The target was ureidoglycolate hydrolase: MFLNQGQPRFYLMRLPRRGLKFSQITRHTRCTQCLGSLHGKEWFIAVAPPADELQVDEIQAFRVPGDRFIKLEMGTWHAGPYFDHEEFIDFYNLELADTNLTDRETINLLQTYNLEFQIVP

Starting nanobody binder, numbered sequentially along the chain: QVQLVESGGGLVQAGGSLRLSCAASGFTVSDRVIGWYRQAPGKQRELVAAIRRYGAAAYADFVKGRFTISRGNAKNTVYLQMNSLSVEDTAVYYCATSENGSIYVDDIDYWGQGTQVTVSS

Folding the sequences together gives this model.
């Protein structure tokens, strides 16, 4: 866990159903991030390895069972959490307090590569 | 030796549906990135959809949610379900794979023979 570049924040977030499609992917380079769902709900996330340039061919998606969490290493490209079987899912999240304000690099996959991605369970 | 054999093309009315099949031999479809491509008369071959080894599918922008790529686990086959077809979808459709996992036309190592899809107004 690398949390020394800011104020650590552990919090709950409620995410609405967004389906299993995405056209944006994001990375954080100043901390690791931990995510897990509450109440045993499975969910999905797409990831690609850390790299200065996103390698579209390396985007992969995973099912995350509700009995575990994931750790995203610094610079890991990710899109999610996604799900399509619940109206909302509550997640716990550990990152820096300002991660979403100052440590967020997002690529628009549709604009940059003319691609939309679908998670296939 | 890798082989890919497309089927399921034909003539269909605008607004109709077709399902294309790509039977693979010489490799397991779940072990590779496999894509569907199309070539209309006088046009360059272009990506339609690709399915990745780990849970993600990519779709060209022009698909607009109308097509779905999937795997048939028991039959070593990849499918393209095409709905809401229009005259602009008329083309020869190919399935393809590359050794390095690239989805870009210039990097494809193995092509099927193609199957004609013709959409009438």
């Amino acid at each position: 866990m690398f949390l020394n570049q800011g104020q650590p924040r552990f919090y709950l977030m409620r995410l609405p159903r967004r389906g299993l499609k995405f056209s944006q992917i994001t990375r954080h380079t100043r901390c690791t991030q931990c995510l897990g769902s509450l109440h045993g709900k499975e969910w999905f996330i797409a990831v690609a390895p850390p790299a200065d340039e996103l390698q579209v061919d390396e985007i992969q998606a995973f099912r995350v069972p509700g009995d575990r969490f994931i750790k995203l290493e610094m610079g890991t490209w990710h899109a999610g959490p996604y799900f399509d079987h619940e109206e909302f899912i509550d997640f716990y999240n550990l990152e820096l307090a300002d991660t979403n304000l100052t440590d967020r690099e997002t690529i628009n996959l549709l604009q940059t590569y003319n691609l939309e991605f679908q998670i296939v369970p | 030796q890798v082989q890919l054999v497309e089927s399921g093309g034909g003539l269909v009315q605008a607004g109709g549906s077709l399902r294309l099949s790509c039977a693979a031999s010489g490799f397991t479809v779940s072990d590779r990135v496999i894509g569907w491509y199309r070539q209309a008369p006088g046009k360059q071959r272009e990506l339609v959809a690709a399915i990745r080894r780990y849970g993600a599918a990519a779709y060209a922008d022009f698909v607009k949610g109308r097509f779905t790529i999937s795997r048939g686990n028991a039959k070593n086959t990849v499918y393209l379900q095409m709905n809401s077809l229009s005259v602009e979808d008329t083309a020869v459709y190919y399935c393809a794979t590359s050794e390095n996992g690239s989805i870009y036309v210039d990097d494809i190592d193995y092509w099927g023979q193609g199957t004609q899809v013709t959409v009438s107004s």

Every structure and binding outcome here was computed rather than measured.

Introducing Y59K+S102A into the starting binder lowered its predicted affinity. In CDR2, Tyr59 had made a backbone hydrogen bond with target Glu116 and rested against Gln118, while Ser102 in CDR3 had only grazed target Asp57. The variant could not be placed reliably on the target, so no contacts explained the loss, and the starting design remained the incumbent.

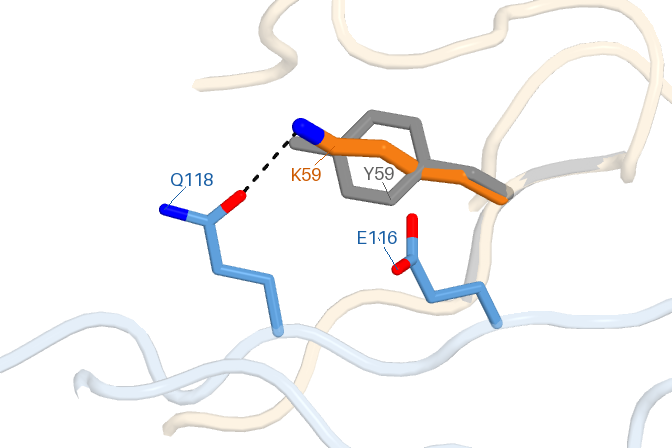
Y59K beside target Glu116 and Gln118, with the old side chain gray, the new one orange and target residues blue. Each close-up shows one of several predicted models, with close polar atoms joined by dashes; the text goes by what most predictions agree on, which may be fewer bonds.

According to the model, R52K+Y59H likely had little effect on binding, and it was not kept. In CDR2, Lys52 retained arginine's hydrogen bonds to the backbone of target Val56 and Asp57, but lost the one to Ile59 and the salt bridge with Asp57. His59 held the backbone bond to target Glu116 without packing against Gln118. The lost contacts therefore seemed dispensable.

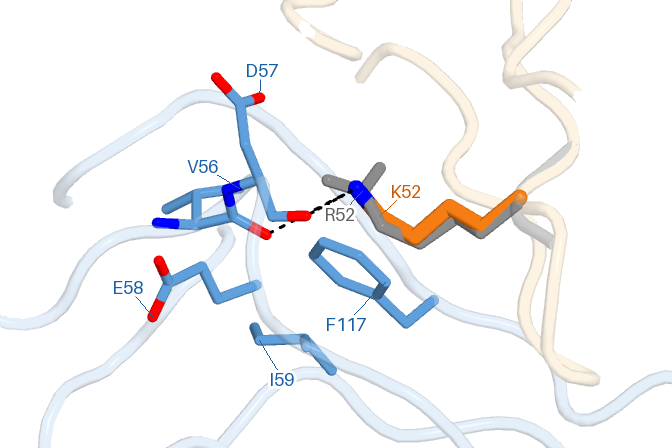
R52K near target Val56, Asp57 and Ile59.

I34V+A56V gave a greatly improved predicted affinity and became the incumbent. In CDR2, Ala56 had packed only against target Gln60, whereas valine also reached Ile59 and Ala61. Binder Tyr59 lost its packing against target Gln118. Residue 34 in CDR1 made no steady contact before or after, so better nonpolar packing at 56 was the likelier cause, although neither mutation was tested alone.

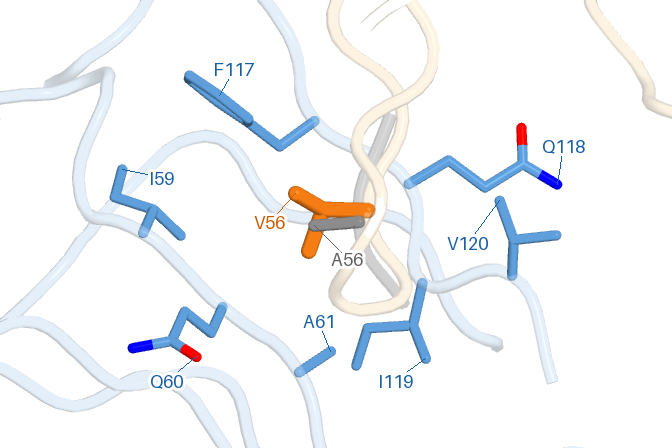
A56V among target Ile59, Gln60, Ala61 and Phe117.

Carrying R32K+D106G, the binder was essentially unchanged in predicted binding, and the incumbent stayed. Neither position 32 in CDR1 nor 106 in CDR3 engaged the target steadily in either form, which probably explained their tolerance.

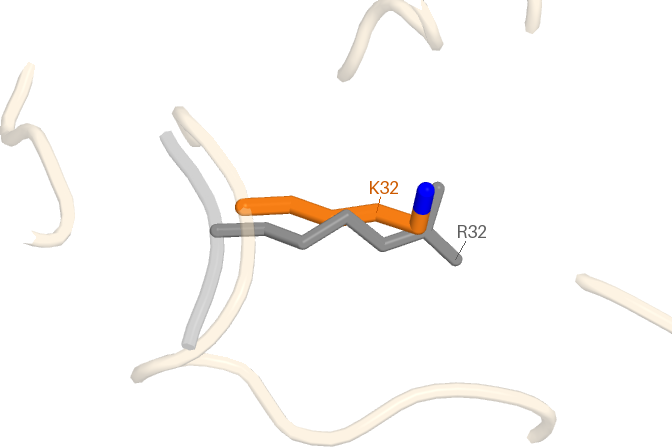
R32K, with no target residue close enough to draw.

Introducing V56W+I103N sharply lowered the predicted affinity, and the variant was dropped. Binder Val56 had nestled against target Ile59, Gln60 and Ala61, and Ile103 in CDR3 had brushed target Leu115. No trustworthy arrangement of the new complex emerged. Tryptophan may have been too bulky for the site, but the polar asparagine could also have contributed.

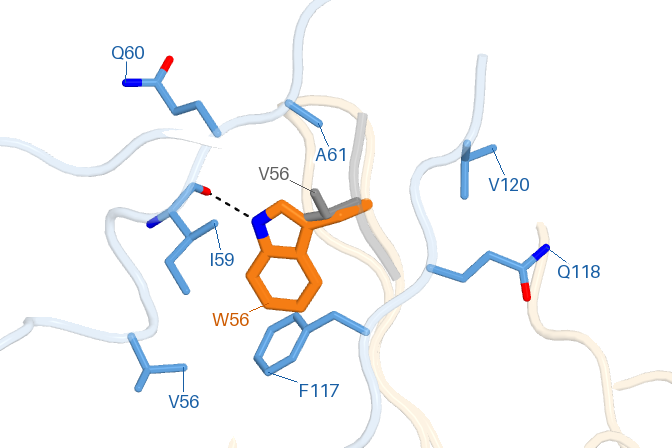
V56W near target Ile59, Gln60, Ala61 and Phe117.

The model indicated that A58L+S102L likely diminished binding, so the incumbent stood. Leu58 in CDR2 lay against target Phe117, as alanine had, and Leu102 packed against target Asp57, which serine had hardly reached. The extra bulk at 58 may have crowded the neighbouring backbone bonds, or a greasy side chain may have been a poor partner for the charged aspartate.

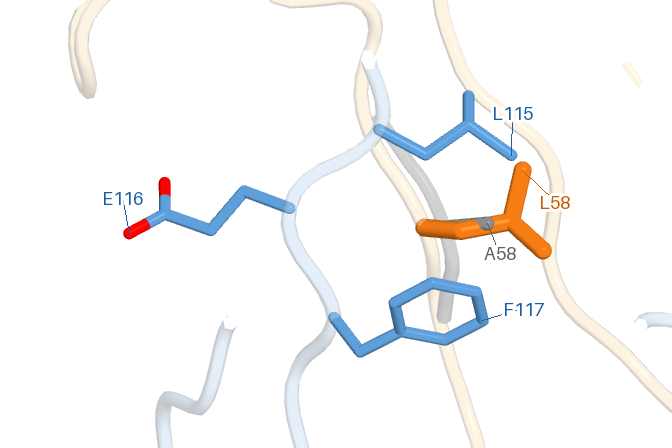
A58L beside target Leu115, Glu116 and Phe117.

Y54G+Y104F gave an improved computed affinity and was carried forward. Gly54 in CDR2 gave up tyrosine's packing against target Gln60 but kept the backbone hydrogen bond with Ala61. In CDR3, Tyr104 had skimmed target Val56 and Tyr113, and phenylalanine skimmed Asp57 and Tyr113. These contacts did not explain the gain, though glycine's flexibility or the removal of a hydroxyl at 104 might have eased the fit.

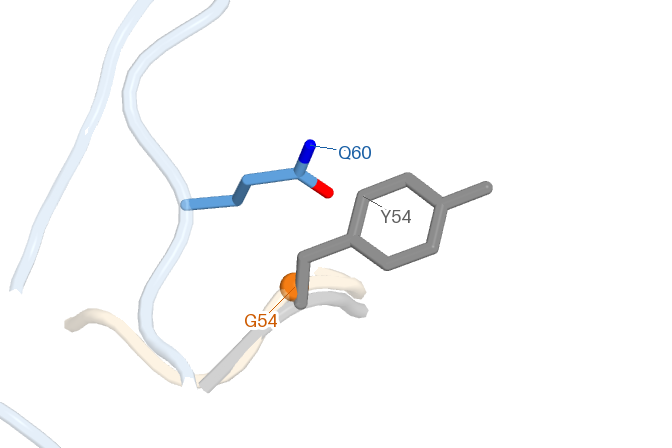
Y54G beside target Gln60.

With G54A+V56L, the binder was about level with the incumbent in predicted binding and did not replace it. Leu56 left target Gln60 but added the hydrophobic Phe22, Phe117 and Ile119. Target Asp57 gained a salt bridge with binder Arg52 and hydrogen bonds with binder Ser102 and Ile103. However, Ala54 lost the backbone bond to target Ala61, and binder Ile51 came away from target Val120, so gains and losses may have cancelled.

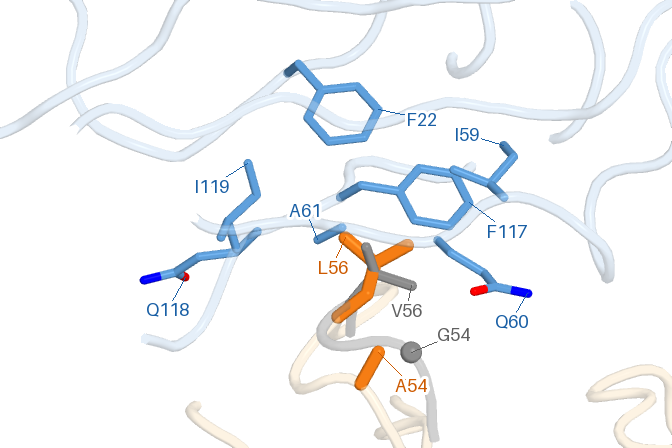
G54A+V56L among target Phe22, Ile59, Ala61, Phe117 and Ile119.

Introducing A57K+G101E greatly lowered the predicted affinity, and both mutations were discarded. Ala57 in CDR2 had shared a backbone hydrogen bond with target Gln118, and Gly101 in CDR3 had sat just within reach of target Asp57. The variant's binding geometry was too uncertain to read. Repulsion between Glu101 and that aspartate was one possible cause, and a poorly accommodated lysine another.

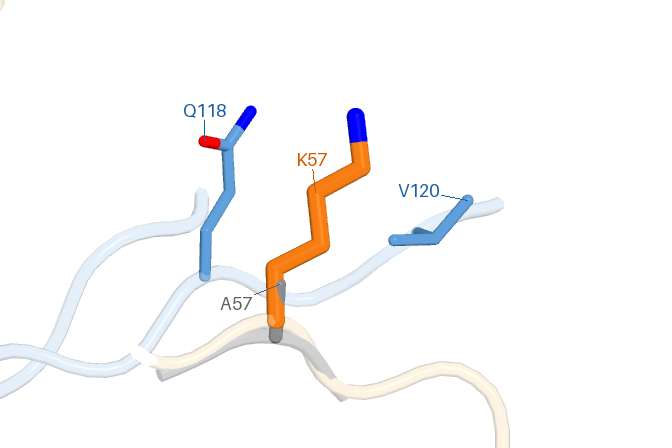
A57K beside target Gln118 and Val120.

By the model's estimate, V33T+R52L likely enhanced binding, making this variant the incumbent. Arg52 had hydrogen-bonded to the backbone of target Val56, Asp57 and Ile59, whereas leucine only lightly touched those residues and Phe117. Binder Phe104 settled against target Tyr113, while binder Ile51 lost its packing with target Val120. Residue 33 in CDR1 had no steady contact either way. Removing a charge from a largely nonpolar patch may have outweighed the lost bonds, but the two mutations were not separated.

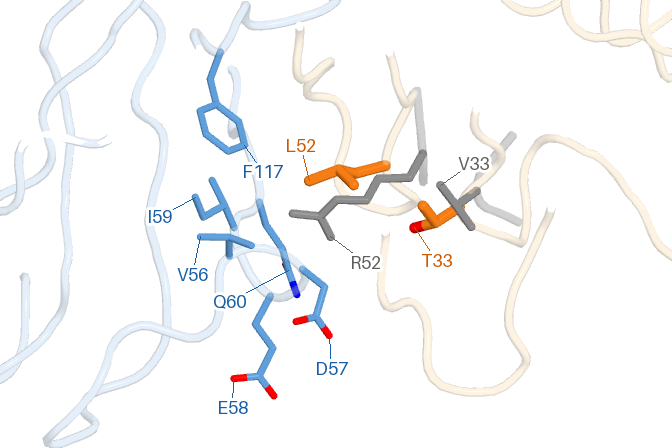
V33T+R52L, with target Val56, Asp57, Ile59 and Phe117.

G54Q+A57V left the predicted affinity roughly conserved and was not adopted. Both positions kept their backbone bonds, while Gln54 added packing against target Gln60, and Val57 against target Gln118 and Val120. Binder Leu52 closed in on target Phe117, but binder Ala58 lost target Leu115. The added contact brought no evident net benefit.

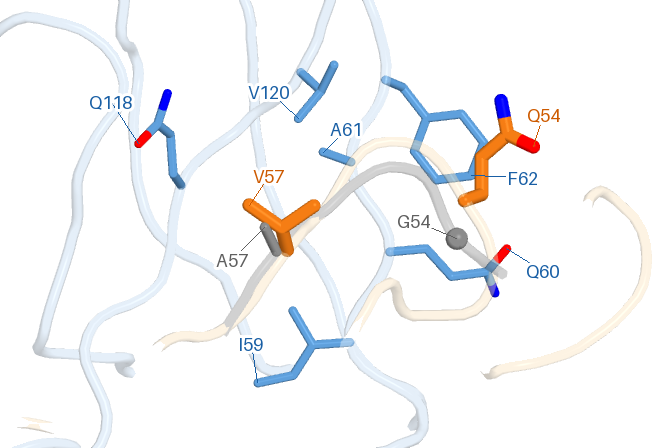
G54Q+A57V near target Gln60, Ala61, Gln118 and Val120.

Carrying L52Y+Y59T, the binder was impaired in predicted binding, so the incumbent held. Tyr52 pressed more fully than leucine against target Val56 and Asp57, Thr59 preserved the backbone bond with target Glu116, and binder Leu47 picked up target Leu115. Yet packing was lost between binder Val56 and target Ala61, and between binder Phe104 and target Tyr113. The ring at 52 may have displaced these side chains, though threonine could have shared the blame.

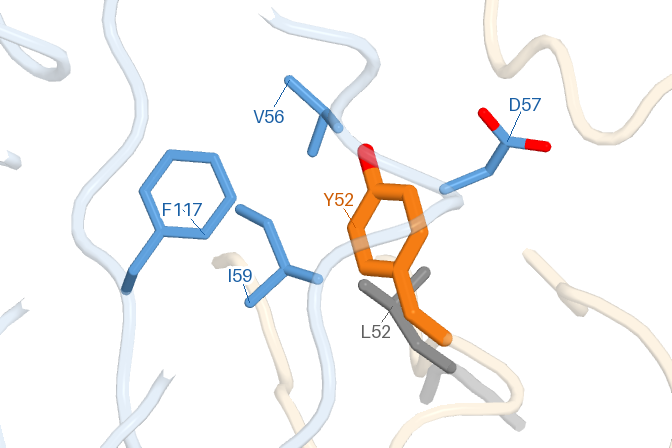
L52Y among target Val56, Asp57, Ile59 and Phe117.

Introducing G55Y+I103L kept the computed affinity about the same, and the incumbent was retained. Tyr55 in CDR2 made the same backbone hydrogen bond with target Val120 as glycine had, and Leu103, like isoleucine, merely grazed target Val56 and Leu115. Binder Ala58 slipped off target Leu115. The new ring found no packing partner, suggesting that position 55 contributed mainly through its backbone.

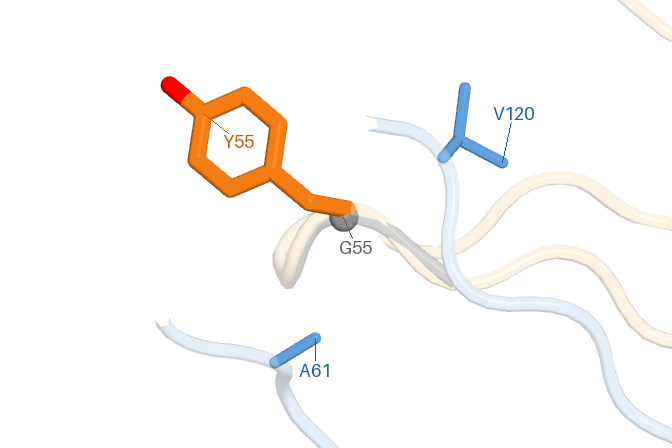
G55Y beside target Ala61 and Val120.

The model suggested that A58V+F104Y likely diminished binding, and the pair was set aside. Ala58 had contacted target Leu115 and Phe117, but valine kept only Phe117. Phe104 had packed against target Val56 and Tyr113, whereas tyrosine scarcely reached Tyr113. Binder Ile51 did regain target Val120. Either branching at 58 or the restored hydroxyl at 104 could have spoiled a close nonpolar fit.

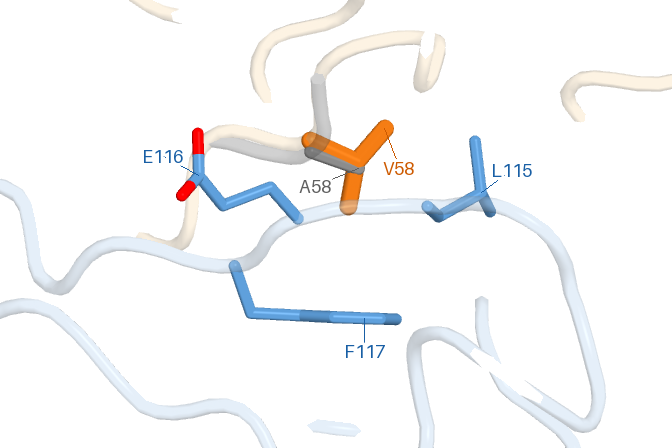
A58V beside target Leu115, Glu116 and Phe117.

L52F+Y59W gave a compromised predicted affinity and was not kept. Phe52 turned leucine's light contacts with target Val56, Asp57 and Phe117 into packing. Trp59 kept the backbone bond to target Glu116, added another hydrogen bond to it, and spread across Lys21, Glu116, Phe117 and Gln118. Binder Leu47 gained target Leu115, while framework Asp61 lost its packing against target Asn114. The richer contacts did not explain the decline, although the larger rings may have strained the fit.

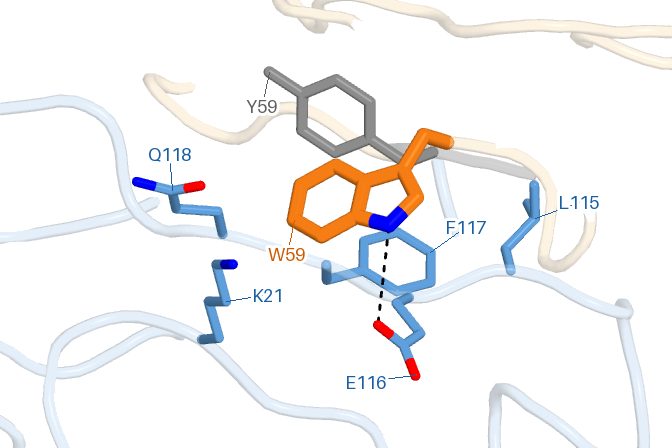
Y59W near target Lys21, Glu116, Phe117 and Gln118.

The best design carried V33T+I34V+R52L+Y54G+A56V+Y104F and was predicted to bind far better than the start, with a confidently modelled interface: QVQLVESGGGLVQAGGSLRLSCAASGFTVSDRTVGWYRQAPGKQRELVAAILRGGVAAYADFVKGRFTISRGNAKNTVYLQMNSLSVEDTAVYYCATSENGSIFVDDIDYWGQGTQVTVSS

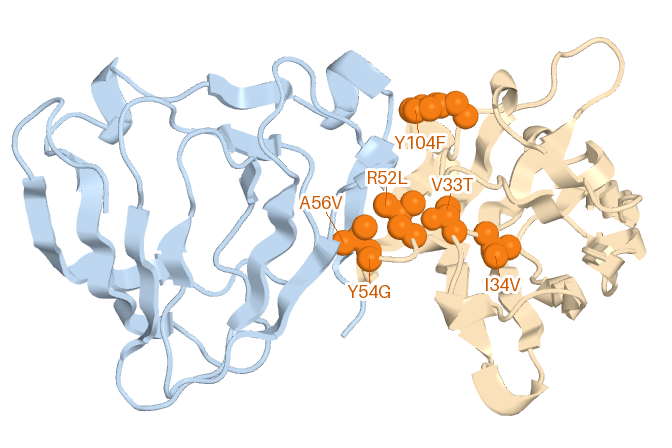
The whole final complex, with the target pale blue, the binder pale orange and side chains that differ from the start as orange spheres.

Overall, the predictions favored a binder that paired its backbone with the target's C-terminal strand and adjoining residues. Binder Gly55, Ala57, Tyr59 and Asp61 bonded to target Val120, Gln118, Glu116 and Asn114 respectively, and binder Gly54 to target Ala61. Larger side chains at 54, 55 and 57 were sometimes tolerated but brought no net gain.

Around those bonds, the favored side chains were nonpolar and closely fitted. Binder position 56 suited a medium aliphatic residue, with valine meeting target Phe22, Ile59, Ala61 and Ile119. Position 58 suited a small alanine against target Leu115 and Phe117, position 104 a phenylalanine against target Val56 and Tyr113, and position 52 a lightly touching leucine.

Because mutations came in pairs, the warnings remained tentative. The predictions disfavored variants with tryptophan at 56, larger residues at 58, aromatics at 52, lysine, threonine or tryptophan at 59, or new charges at 57 and 101. Extra contacts alone were a poor guide to better predicted binding.